# Side-chain changes in a minibinder against a CULT domain-containing protein

The target is a CULT domain-containing protein from a Gammaproteobacteria bacterium.

Target sequence: MNAEPVASARQGAARTIRARPRQASDHPAPTGKFLPAHNDAFAAQADRYLRCRTCGYAITRDRDRILVCDSHEHRCTNPHGIEYRIGCFREAPGVMETGAETLEYTWFAGYRWRIALCGGCSEHLGWGFRGQSGDRFFGLTLARLTVAY

Starting minibinder: GEEQRRRIRQVKGFIFRASELSGQFESPPSDEPAIRTAMLDLIAEVLREAELSEEDAEILRELREEAATSTDLLGDLIDFIEVLRGVLAAVRAA

All structures and binding outcomes here are computational predictions, and none has been measured.

## The loop between the first two helices and its surroundings

The first candidate is E32D. The binder's Glu32, in the second helix, only grazes the target's His80. The predicted verdict is a greatly impaired binder. The model can no longer place it on the target with confidence. So light a contact hardly explains this, though aspartate's shorter reach or its poorer fit in helices may contribute.

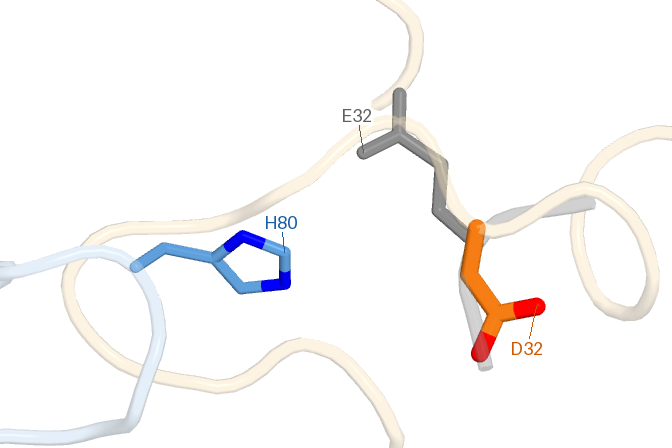
E32D laid onto the starting pose near the target's His80, with the old side chain in gray, the new one in orange and target residues in blue. Dashes in these pictures mark polar contacts in a single prediction; the text follows the consensus of the predictions, so the two can differ.

S27Y changes a loop serine that rests against the target's Trp113 and hydrogen-bonds to its Trp127. The change is predicted to be strongly affinity-reducing. No reliable binding arrangement emerges. Tyrosine keeps a hydroxyl but holds it at the end of a large ring, which probably cannot fit where serine tucks against the tryptophans.

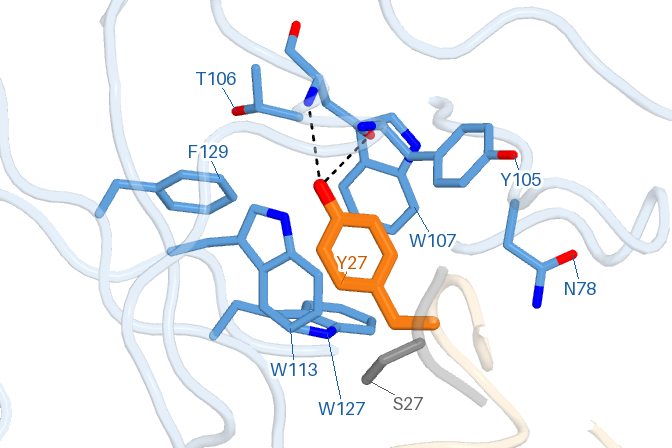
S27Y among the target's Asn78, Tyr105, Trp107, Trp113 and Trp127.

## The face of the first helix

S19T adds a methyl group to the binder's Ser19, which lies against the target's Ser122 and hydrogen-bonds to its backbone. This leaves the binder far weaker in the model. Its position on the target becomes uncertain. Threonine can make the same kind of bond, so the likely problem is its branch, which may crowd the target loop or strain the helix.

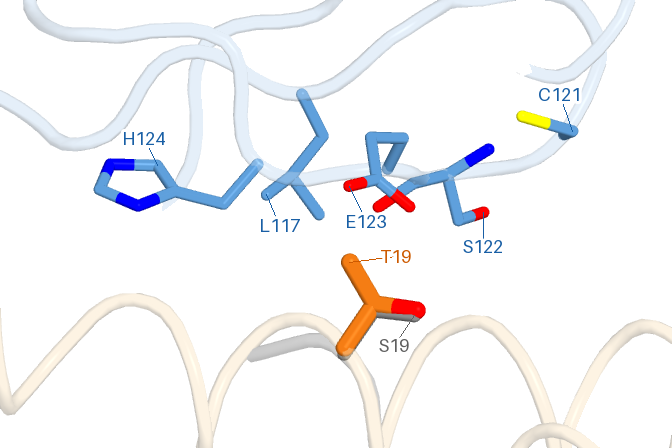
S19T laid onto the starting pose beside the target's Leu117 and Cys121 to His124.

E26N alters a well-connected residue. The side chain of the binder's Glu26 packs against and hydrogen-bonds to the target's Tyr84 and His124, and forms a salt bridge with Arg144, while its backbone bonds to Asn78. The computed verdict is an impaired binder, though the drop is smaller than the earlier ones. Asparagine keeps all of these contacts except the salt bridge, suggesting that a negative charge within reach of Arg144 adds something that neutral hydrogen bonds do not.

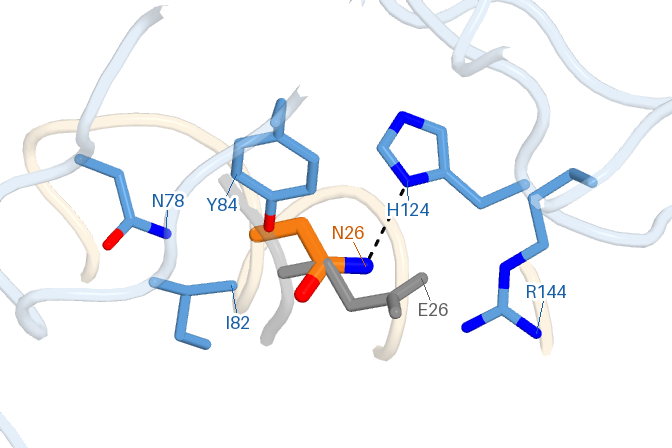
E26N with the target's Asn78, Tyr84, His124 and Arg144.

G23L puts a side chain on the binder's Gly23, which makes only faint contact with the target's Ile115 and His124. The model marks it as sharply affinity-reducing. It finds no dependable docked structure. A glycine with few contacts can look like an empty pocket, but here it probably lets the helix lie close to the target.

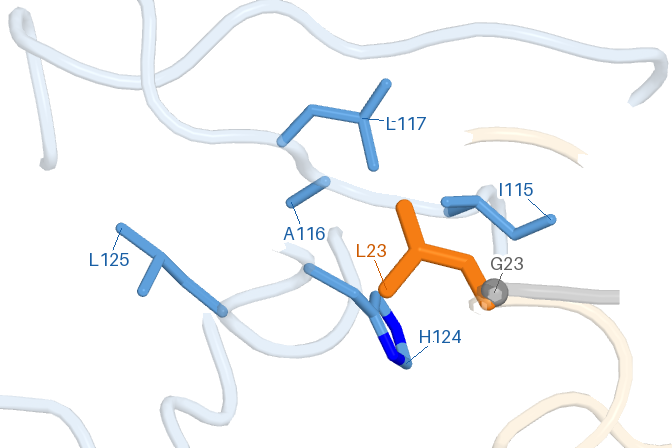
G23L laid onto the starting pose near the target's Ile115, Leu117 and His124.

F16L replaces the binder's aromatic ring that sits on the target's Met96 and Leu117. It leaves a much weaker predicted binder, with no convincing placement on the target. Leucine is also hydrophobic, but it is smaller and branched, and may not cover this patch as a broad, flat ring does.

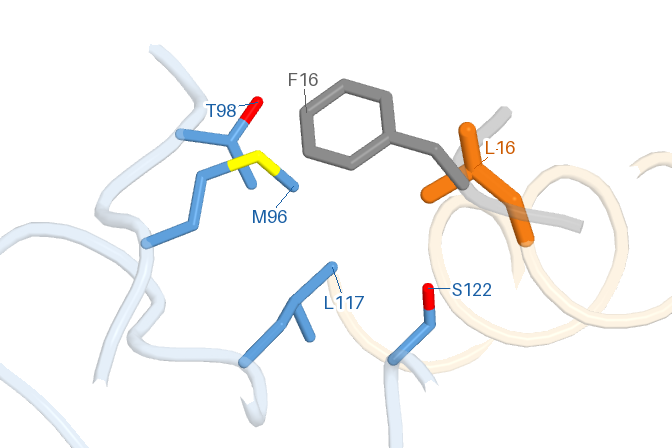
F16L with the target's Met96, Thr98, Leu117 and Ser122.

S22Q lengthens the binder's Ser22, which just brushes the target's His124. The predicted verdict is a greatly improved binder, and this candidate becomes the current lead. Gln22 lightly touches the target's Arg144, while the binder's Gln24 stops packing against Ile115. These contacts do not explain so large a gain. One possibility is that glutamine, which suits helices better than serine, steadies the segment carrying the binder's Glu26.

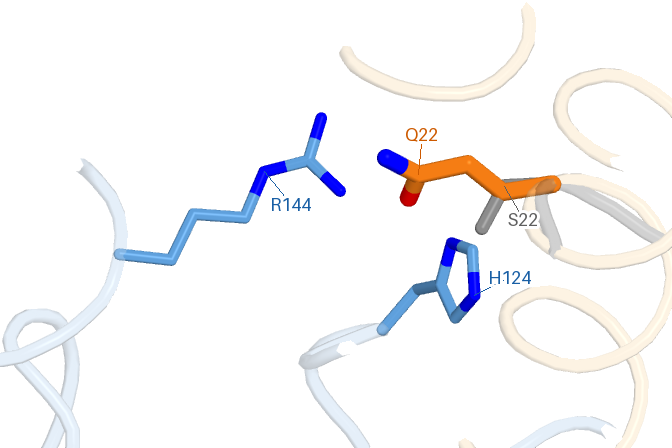
S22Q near the target's His124 and Arg144.

## Where the fourth and first helices meet the target

R85H, made on the current lead with its Gln22, changes a fourth-helix arginine that forms a salt bridge with the target's Glu123. It is computed to be strongly affinity-reducing. His85 loses the bridge and only skims the target's Cys121. Histidine is shorter and mostly uncharged at neutral pH, so it probably lacks both the reach and the charge to tie this helix to the target.

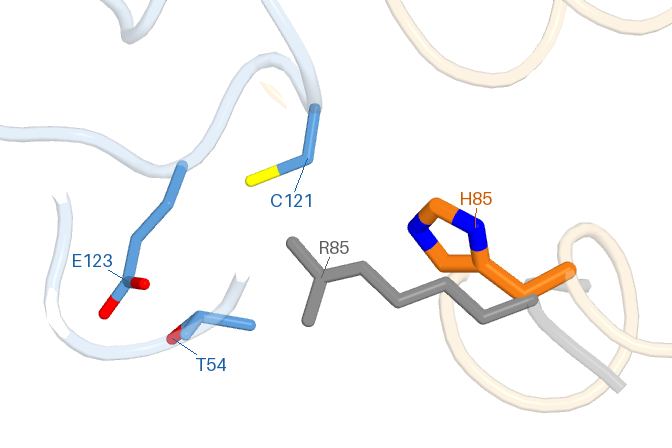
R85H with the target's Thr54, Cys121 and Glu123.

G23P returns to the binder's glycine beside the target's Ile115 and His124. It leaves the binder far weaker than the current lead in the prediction, without a trustworthy bound structure. Proline adds bulk and also breaks a helix's backbone hydrogen bonding. Taken with the leucine result, this suggests that the position has little room to spare.

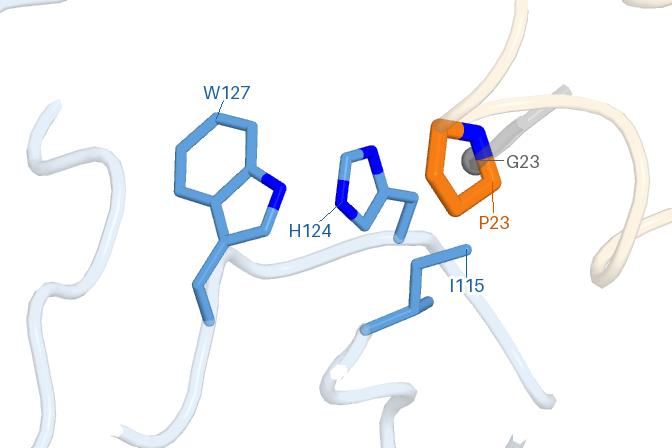
G23P laid onto the current lead's pose near the target's Ile115, His124 and Trp127.

## The loop against the target's aromatic patch

P29G removes the ring of the binder's Pro29, which lies against the target's Glu104 and Tyr105. The modelled verdict is a much improved binder, and the current lead now carries both S22Q and P29G.

Gly29 makes only light contact with the target's Glu104, Tyr105 and Trp113, but packing shifts elsewhere. The binder's Phe16 gains contact with Thr98, its Ser19 reaches Leu117, and its Gln24 returns to Ile115, while its Pro28 leaves the target's Pro79. Releasing proline's backbone constraint probably lets the loop and first helix settle more comfortably. A change can therefore help even while giving up contacts of its own.

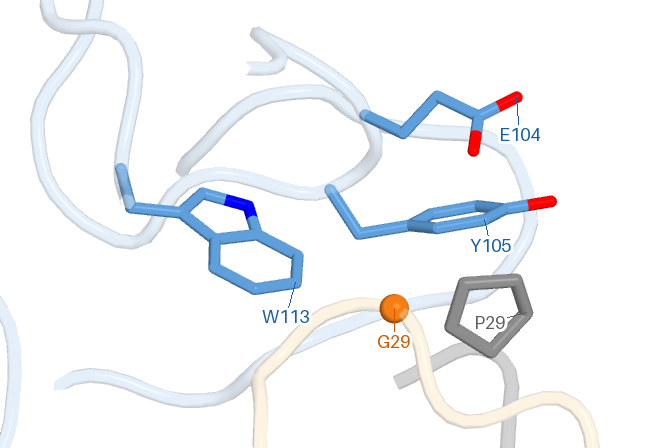
P29G beside the target's Glu104, Tyr105 and Trp113.

P28Y changes the neighbouring proline, which in the current lead nestles among the target's Tyr105, Trp107, Trp113 and Trp127. The prediction is that it is severely affinity-reducing. Tyr28 lies against the target's Glu104, Tyr105 and Trp113 and makes a backbone hydrogen bond to His80, but no longer packs with Trp107 or Trp127.

Other contacts disappear too: the binder's Gln24 comes off Ile115, its Ser27 stops packing against Trp127, and its Phe25 loses a backbone bond to Asn78. Proline's compact, nonpolar ring seems to fit this aromatic cluster in a way that tyrosine cannot without displacing the loop.

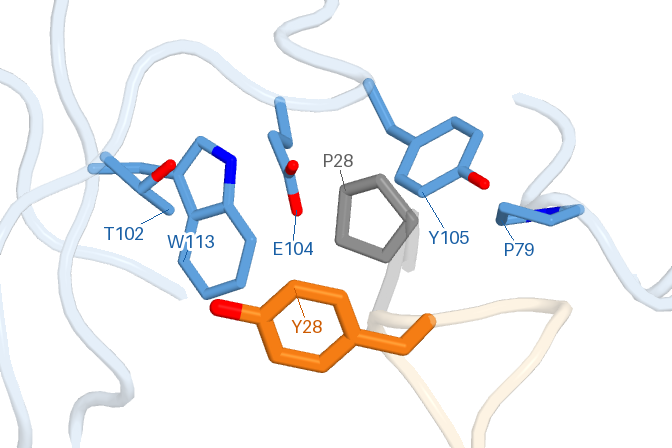
P28Y with the earlier binder laid onto the new pose, near the target's Pro79, Glu104, Tyr105 and Trp113.

G29I adds a branched side chain where the binder's Gly29 lightly meets the target's Glu104, Tyr105 and Trp113. It leaves an about equally good predicted binder, and the current lead keeps glycine. Ile29 packs against all of these residues, while the binder's Ser27 loses its packing on Trp127. Since a bulky residue does as well as glycine, the earlier gain probably came from removing proline rather than from making space.

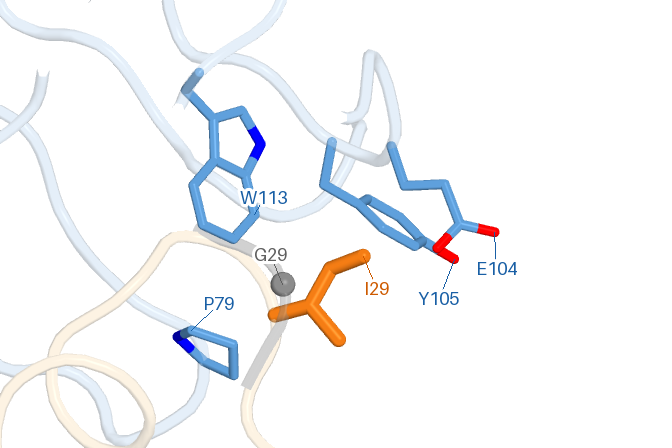
G29I with the target's Pro79, Glu104, Tyr105 and Trp113.

## The edges of the interface and the aromatic patch

L74I changes a leucine in the binder's fourth helix that makes glancing contact with the target's Ile82. The computed verdict is a roughly equivalent binder, and the change is not carried forward. Ile74 has no lasting contact with the target, and the binder's Glu26 loses its hydrogen bond to Tyr84. Neither interaction appears decisive here.

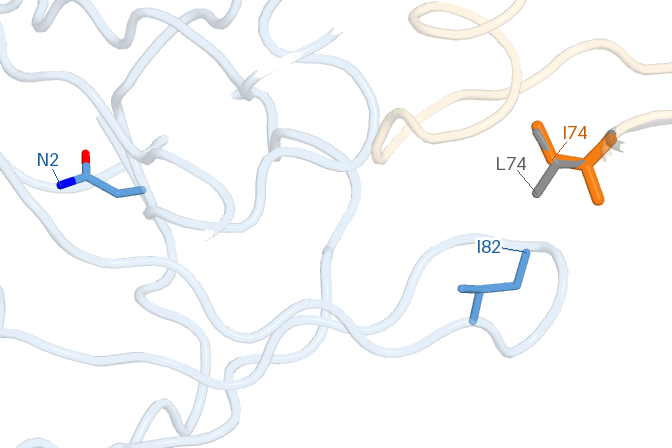
L74I near the target's Asn2 and Ile82.

P28D puts a carboxylate in place of the binder's proline among the target's Tyr105, Trp107, Trp113 and Trp127. The model finds it heavily affinity-reducing and cannot settle on a bound arrangement. Burying a charge among aromatic rings is likely to be costly, and aspartate, like tyrosine, gives up proline's shape and rigidity.

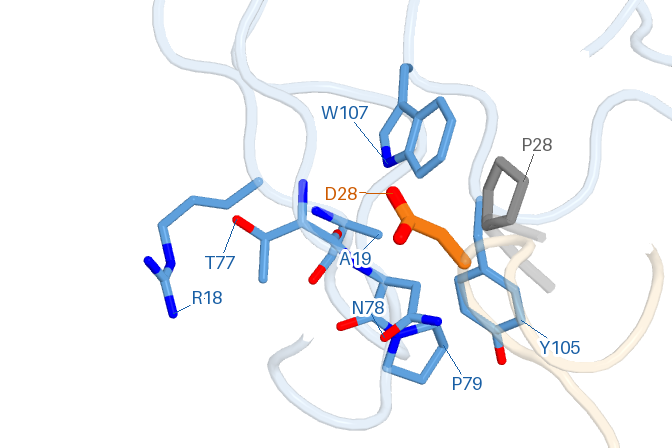
P28D laid onto the current lead's pose near the target's Asn78, Pro79, Tyr105 and Trp107.

E32K reverses the charge of the binder's Glu32, which in the current lead rests against the target's His80. Predicted binding stays about the same, so the glutamate remains. Lys32 rests against His80 as well, suggesting that the sign of the charge matters little. Glutamate and lysine are both longer and better suited to helices than aspartate, which may explain the contrast with E32D, although that change was made on the starting design.

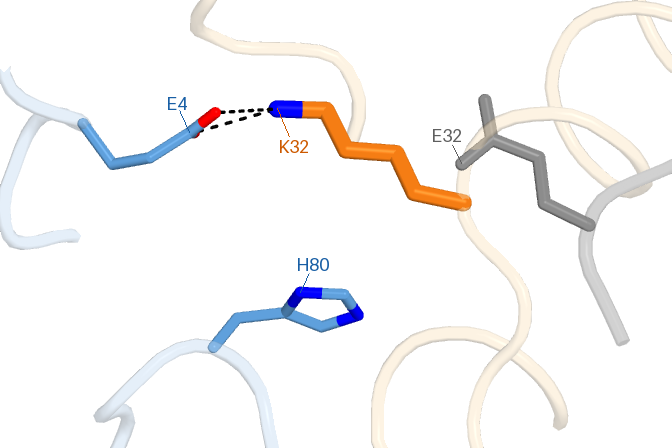
E32K with the target's Glu4 and His80.

E65A shortens a glutamate in the binder's third helix that has no persistent contact with the target. The predicted verdict is an essentially equivalent binder, and the current lead stands. Ala65 also stays clear of the target, so the result is unsurprising for a position outside the interface.

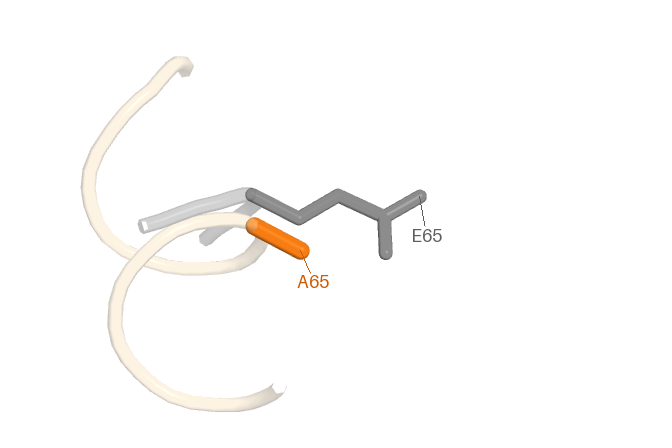
E65A, with no target residue close enough to be drawn.

## What the target asks of a binder

The best design carries S22Q and P29G. It is predicted to bind far better than the starting design, with a confidently modelled interface.

Final sequence: GEEQRRRIRQVKGFIFRASELQGQFESPGSDEPAIRTAMLDLIAEVLREAELSEEDAEILRELREEAATSTDLLGDLIDFIEVLRGVLAAVRAA

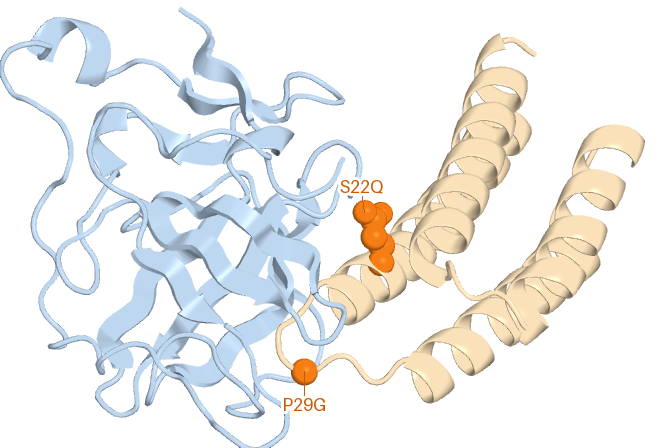
The whole final complex, with the target in pale blue, the binder in pale orange and the side chains that differ from the start as orange spheres.

The predictions favor a first helix that lies close to the target. It needs the aromatic Phe16 over the target's Met96 and Leu117, the small Ser19 against the backbone of Ser122, and glycine at position 23. Glutamine is preferred to serine at position 22, for reasons the contacts leave unclear. Charge is favored at two sites: the binder's Glu26 facing the target's Arg144, and its Arg85 facing Glu123.

In the binder's loop, the predictions favor the small, hydrogen-bonding Ser27 and the compact Pro28 against the target's aromatic cluster. Position 29 does better without proline, accepting either glycine or isoleucine. Position 32 takes a long side chain of either charge beside the target's His80, and positions 65 and 74 tolerate the changes tried.

The model disfavors added bulk at binder positions 19, 23 and 27, replacement of Pro28, and loss of either salt bridge. Even conservative-looking changes call for care, since S19T, F16L and E32D each bring a large predicted loss.